# A minibinder against Gordonia THEM4

A phenylalanine on a helix of the Gordonia acyl-coenzyme A thioesterase THEM4 lies among side chains from the first and third helices of a 63-residue minibinder. All structures and binding outcomes here are computed, not measured.

Target: MGVKHELELPANLEPMTRHPKVPGPGEPMRVHHSMCFGCGLDAPVGLRLNVTAGEDFCVTATMPVVDWMQGGPGVIHGGILSAAFDEVMGNASILIGVPVVTVNLEIDYAKPIPLGSTLRFTAEVLGKSGRKVYVRSQAYLDGFEAPVAAAYGIFVEINLRKHFEGYKEGAVKAPQG

Starting binder: VSQRPGESLAEFQRRFMELFRDFLRDEFGRLITDEQIDEFLREYPNADEDDLLFRASMRFFHQ

This is the structural model for those sequences.
Amino acid sequence: MGVKHELELPANLEPMTRHPKVPGPGEPMRVHHSMCFGCGLDAPVGLRLNVTAGEDFCVTATMPVVDWMQGGPGVIHGGILSAAFDEVMGNASILIGVPVVTVNLEIDYAKPIPLGSTLRFTAEVLGKSGRKVYVRSQAYLDGFEAPVAAAYGIFVEINLRKHFEGYKEGAVKAPQG
Amino acid sequence: VSQRPGESLAEFQRRFMELFRDFLRDEFGRLITDEQIDEFLREYPNADEDDLLFRASMRFFHQ
């Protein structure tokens, strides 16, 4: 086991259901625009994550590790890997229909990840408590059964509908700064 | 947003989409560029309010 972080969850996780409009198991998540840094295929520089909806509250993803992602000689930069975890874990929260922002992201780096490899990710929503959404993720390389890295994240729900309701009620076009 | 007396469905949809465009720009313009907003709205030209809110949430607020 290369991952040392223990997951700590609140005692009072709420029941969860999949949102009825999210991609079904086996379908690509592809909900972000084409220029998204994390998954956009048209972005001039980006991670090119390929995220697929899984069963329950899981997603899977793949990411080729290319030369510009280098940190130490011949291996991925730890910061690039953290951006990948953030994107994949945020995609998992889409399954419960909850738009979120990242509040905390903890990562255990178990093995160096060579340039030229392909990372495979799993991410799972563990639960929701109030506005906090708890997500776990693991990254794998071919030839290793154990994860090469893992992450635990706390995300906080934002309420876009409430924002829009307020905007409609006060809607007067104002100059933008 | 409600359709006005005498307003066609097409006119209403254009006015609604402009309102939603202004909403994203005014409230989240530091996070979302005009180009990203325009591309998103072109992808969902006939979305109603509930659907557009769901799609925008997933597109832009996935941290």

That residue is target Phe164, flanked by Leu160, Arg161, His163 and Tyr167. The binder's third helix and tail also run along the target loops carrying His32, His33 and Pro99. Each round modifies the best design so far.

## Helix 1 and the rim

Round 1, Phe23→Val + His62→Leu, leaves predicted association on par with the start and is not kept. Val23 loses target Leu160 but still meets Phe164, while Leu62 lies against target His32 and Ile94. Losses and gains may cancel.

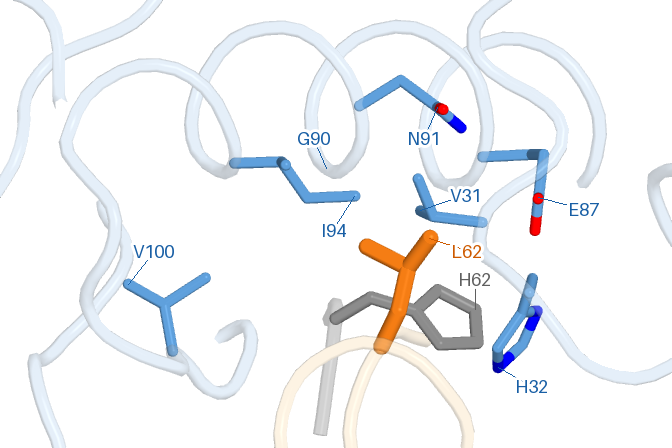
His62→Leu near target His32 and Ile94, with the old side chain gray, the new one orange and target residues blue. The close-ups each come from a single predicted structure, whose polar contacts are dashed; the description keeps to bonds found in a majority of the models.

Round 2, Ala10→Pro + Gln36→Asp + Arg55→Glu, gives a far stronger predicted binder, and all three changes carry forward. Glu55 forms a salt bridge with target Arg30, where the old arginine only grazed Lys21. Reversing the charge plausibly suits this basic patch, but its share is unknown. Neither Pro10 nor Asp36 holds a steady contact in this model.

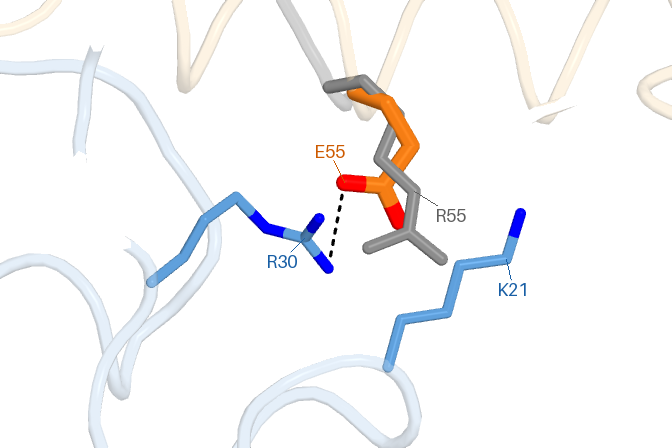
Arg55→Glu with target Lys21 and Arg30.

In round 3, Asp26→Asn + Leu53→Met brings a large loss in modelled engagement. Asn26 drops the hydrogen bond to target Tyr167, perhaps because an amide is a poorer acceptor than a carboxylate. Met53 adds contact with target Leu160, yet either change could be responsible.

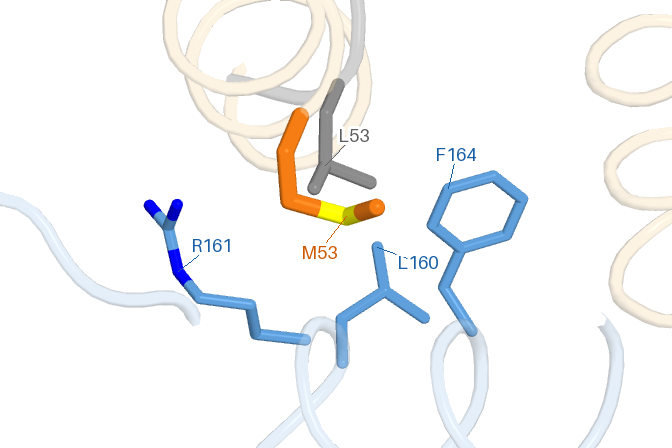
Leu53→Met with target Leu160, Arg161 and Phe164.

With round 4's Phe23→Met + Arg30→Ile + Glu55→Gln, predicted association is about level, so the best design so far stands. Met23 keeps most of the ring's hydrophobic contacts, and binder position 30 hardly engages the target either way. Gln55 gives up the salt bridge to target Arg30, which suggests the bridge is dispensable.

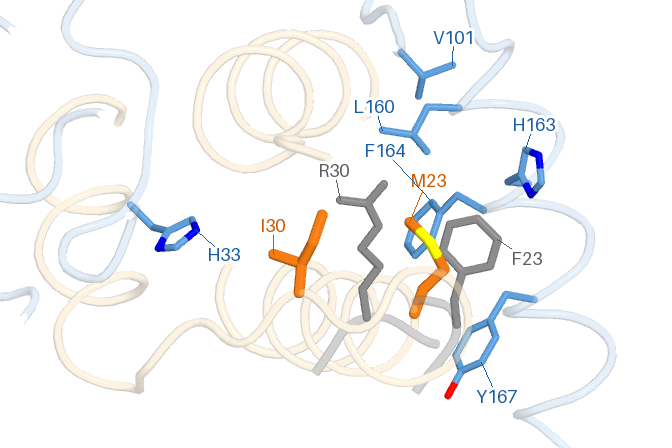
Phe23→Met + Arg30→Ile with target His33, Val101, Leu160, Phe164 and Tyr167.

Round 5, Val1→Met + Glu35→Arg, yields a stronger predicted binder and is adopted. Met1 rests on target Lys168 as valine did. Arg35 only brushes target Asp42, though a positive charge may suit that neighbor better. Elsewhere, binder Gln63 gains a hydrogen bond to the backbone of target Asp86. The contacts offer no clear cause.

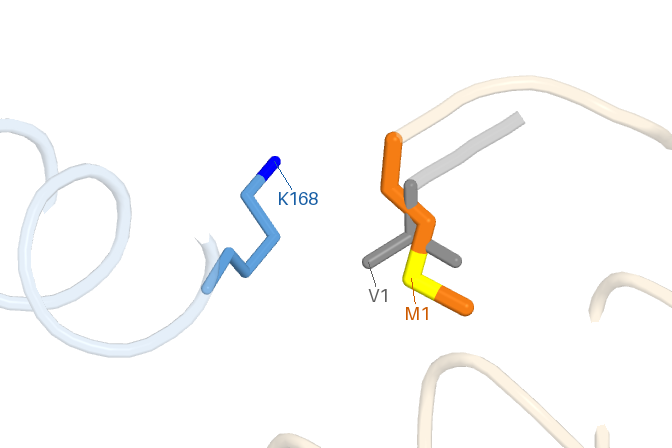
Val1→Met beside target Lys168.

## Around target Phe164

Round 6, Phe23→Trp + Glu55→His, lowers modelled engagement. Trp23 adds a hydrogen bond to target His163, but binder Phe20 and Phe28 lose contacts, so the larger ring may disturb its neighbors. His55 also forfeits the salt bridge to target Arg30.

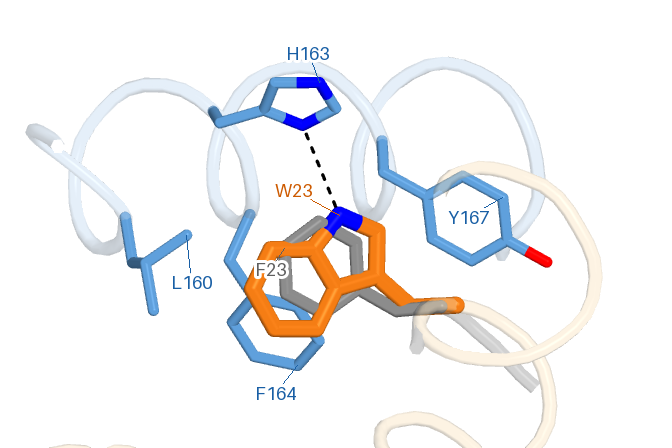
Phe23→Trp among target Leu160, His163, Phe164 and Tyr167.

In round 7, Phe16→Ser + Glu55→Gln is strongly disfavored in predicted association. Ser16 no longer reaches target Phe164, and binder Leu19 comes off that ring too. Since Gln55 was tolerated in round 4, the missing aromatic side chain is the likelier cause.

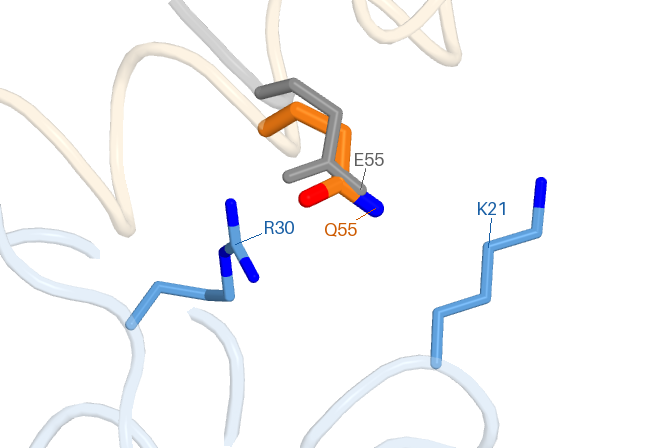
Glu55→Gln with target Lys21 and Arg30.

Round 8, Leu53→Phe + Glu55→His, makes a stronger predicted binder and becomes the best design so far. Phe53 keeps target Arg161 and Phe164 and extends to Leu160, while binder Arg59 gains hydrogen bonds to the backbone of target Val31 and His33. His55 also appeared in round 6's loss, so the flat, nonpolar Phe53 ring is the more plausible source of the gain.

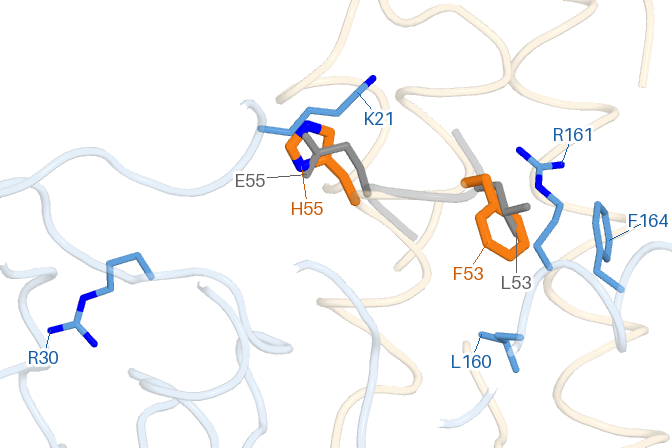
Leu53→Phe + Glu55→His with target Lys21, Arg30, Leu160, Arg161 and Phe164.

## Helix 3 and the tail

For round 9, Arg35→Val + Phe53→Tyr + Arg59→Tyr, the computed outcome is a large loss. Tyr53 adds a hydrogen bond to the backbone of target Arg161, and Tyr59 stays on target His32 and His33. However, Val35 makes no steady contact, and binder Gln63 loses contacts with target Asp86. No single cause stands out.

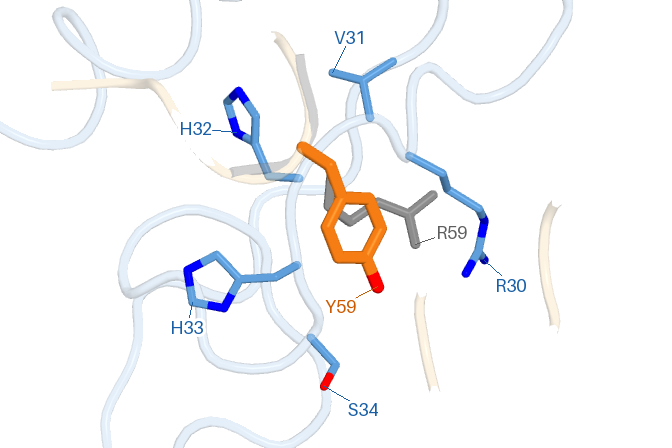
Arg59→Tyr along target Val31, His32 and His33.

Round 10, Phe53→Gln + Met58→Tyr, leaves predicted association far below the best design so far. Gln53 leaves target Phe164 and only skims Leu160 and Arg161. Met58 nestled among target Val31, Ile94, Gly97, Val98 and Pro99, whereas Tyr58 turns toward target Arg30 and His32. Both changes probably sacrifice hydrophobic burial.

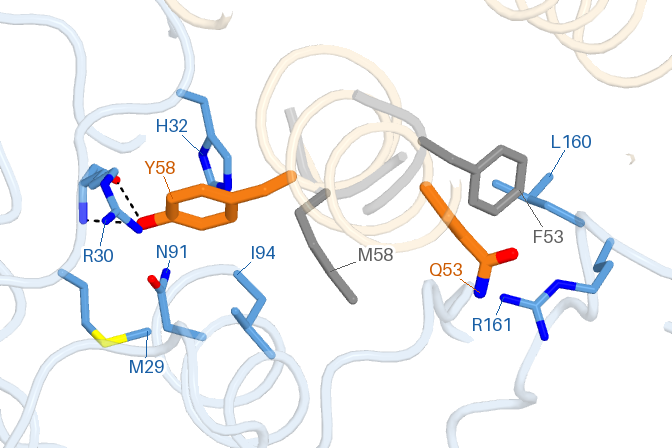
Met58→Tyr + Phe53→Gln with target Arg30, His32, Ile94, Leu160 and Arg161.

Round 11, Phe23→Leu + Glu27→Leu + Gln63→Val, produces a weaker predicted binder. Both leucines retain the old partners. Val63 settles on target Val100, Val101 and Phe155 but cannot replace glutamine's hydrogen bonds to Asp86, which may be the cost.

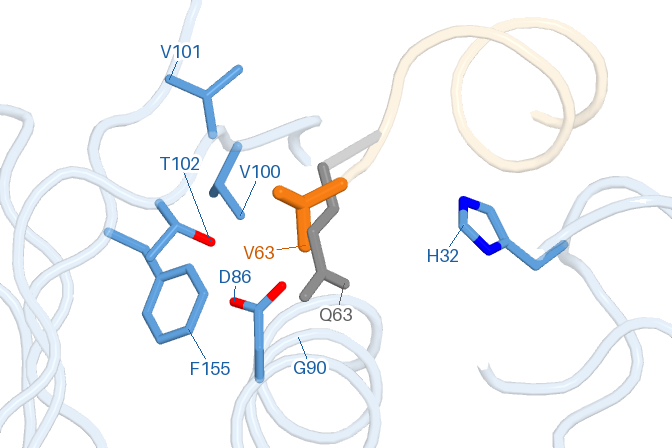
Gln63→Val near target Asp86, Val100, Val101 and Phe155.

In round 12, Arg59→Gln + Phe61→Val + His62→Ser reduces modelled engagement. Gln59 loses the hydrogen bonds to target Val31 and His33, and Val61 no longer reaches target Val101 or Ile158. Ser62 gives up histidine's hydrogen bonds to target His32, Gly90 and Ser93. Each smaller side chain may contribute.

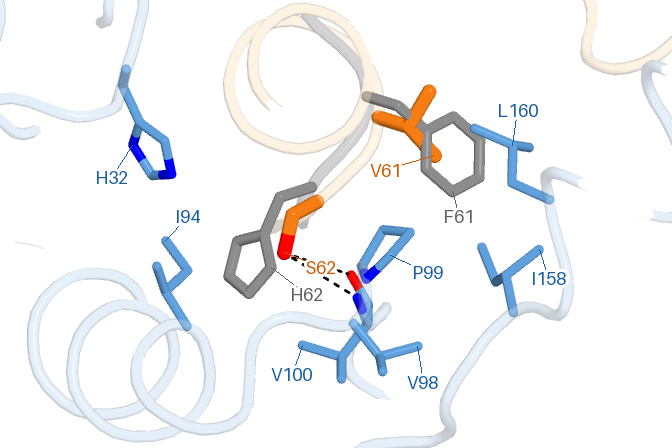
His62→Ser + Phe61→Val with target His32, Pro99, Val100, Ile158 and Leu160.

## Both ends of the interface

Round 13, Phe16→Asn + Leu19→Met + Asp26→Glu, is heavily disfavored in predicted association. The model cannot place this binder reliably, so its contacts are unknown. The original residues covered target Phe164, Tyr167 and Lys168, and a polar residue at binder position 16 echoes round 7.

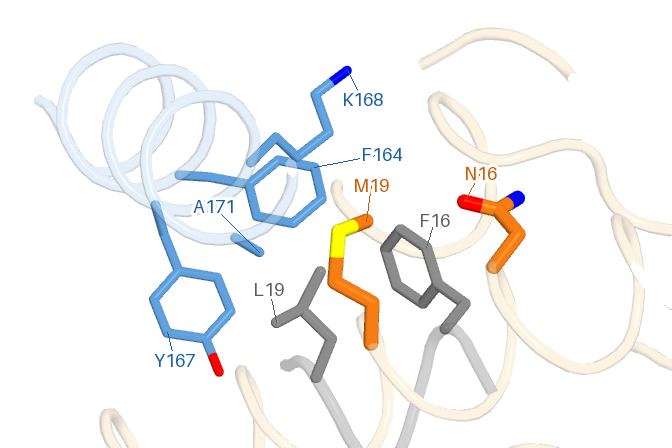
Leu19→Met + Phe16→Asn with target Phe164, Tyr167 and Lys168.

Round 14, Phe53→Ile + Arg59→Gln, is a weaker binder in the prediction. Ile53 falls short of target Leu160, and Gln59 keeps only His32. Reaching Leu160 may help, but Met53 and Tyr53 both reached it in designs that lost, so that contact is no guarantee.

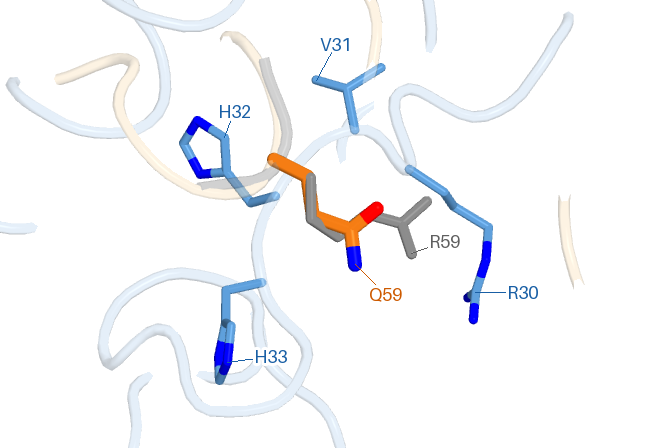
Arg59→Gln beside target Val31, His32 and His33.

Round 15, Leu19→Asn + Asp26→Ile + His62→Gln, causes a large drop in computed engagement. Again the binder's placement is too uncertain to read. Asparagine likely suits the surface of target Phe164 and Tyr167 poorly, and an isoleucine side chain cannot hydrogen-bond to Tyr167.

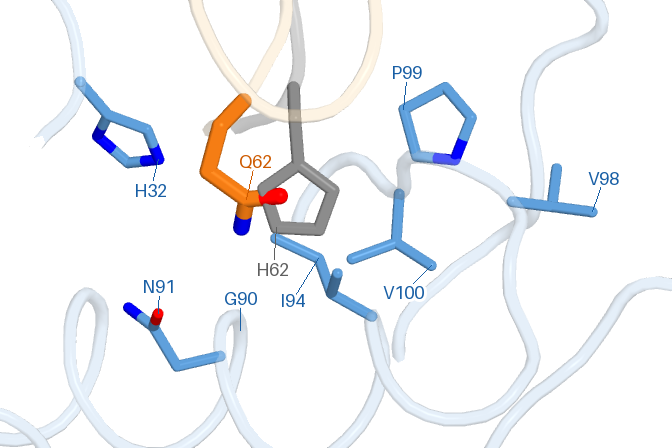
His62→Gln near target His32, Gly90, Ile94 and Pro99.

With Phe23→Tyr + His62→Arg in round 16, predicted association is much less favorable. Tyr23 adds a hydrogen bond to target His163. Arg62 forms a salt bridge with target Glu87 but leaves Gly90, Ile94, Pro99 and Val100, and binder Gln63 loses contacts with target Asp86 and Val100. The new polar pairs apparently do not make up for the displaced tail.

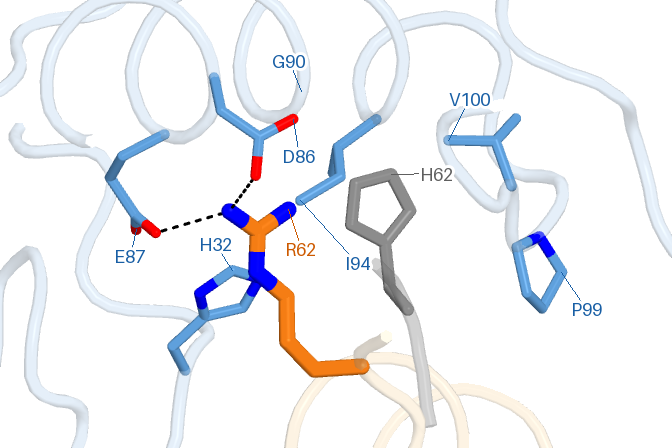
His62→Arg with target His32, Asp86, Glu87, Ile94 and Val100.

Round 17, Asp36→Glu + Gln63→Met, gives a weaker predicted binder. Glu36 preserves the hydrogen bond that Asp36 now makes to target His33. Met63 leaves target Asp86 and Val100 for His33, so the lost tail anchor is the likelier explanation, as in round 11.

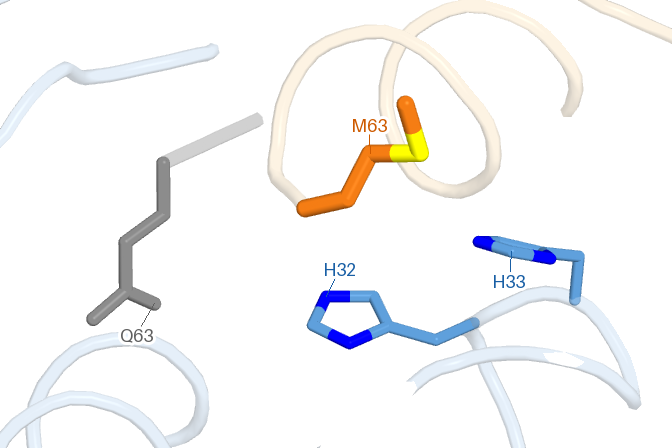
Gln63→Met near target His32 and His33, with the old binder laid onto the new pose.

## What the target wants

The best design overall comes from round 8. It carries Val1→Met + Ala10→Pro + Glu35→Arg + Gln36→Asp + Leu53→Phe + Arg55→His, has a confidently modelled interface and is predicted to bind far better than the start.

Final binder: MSQRPGESLPEFQRRFMELFRDFLRDEFGRLITDRDIDEFLREYPNADEDDLFFHASMRFFHQ

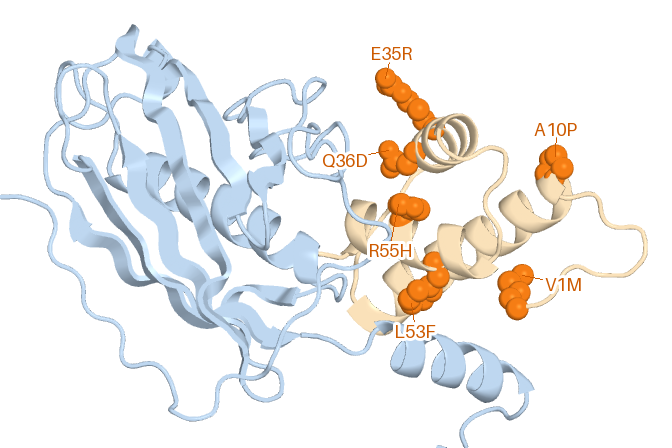
The final complex, with the target pale blue, the binder pale orange and side chains that differ from the start as orange spheres.

Because every round combines changes, preferences at single positions are inferences. The predictions favor hydrophobic cover for target Phe164 and its neighbors, supplied by binder Phe16, Leu19, Phe20, Phe23 and Phe53, with Asp26 hydrogen-bonding to target Tyr167. Binder position 23 accepted valine or methionine in earlier designs, while tryptophan, tyrosine and leucine appeared only in losses.

Along the target's loops, the predictions favor nonpolar Met58 and Phe61 beside target Pro99, and Arg59 against His32 and His33. The binder's tail does best with a compact, hydrogen-bonding His62 and a polar Gln63 facing target Asp86. Binder Glu49, Asp50 and Asp51 complement target Arg161 and Lys21, though these acids were never varied. Position 55 needs no salt bridge.

The predictions argue against polar replacements at binder positions 16, 19 and 53, against replacing Asp26, and against a hydrophobic side chain at 63. They also discourage trading established packing for an extra hydrogen bond or salt bridge.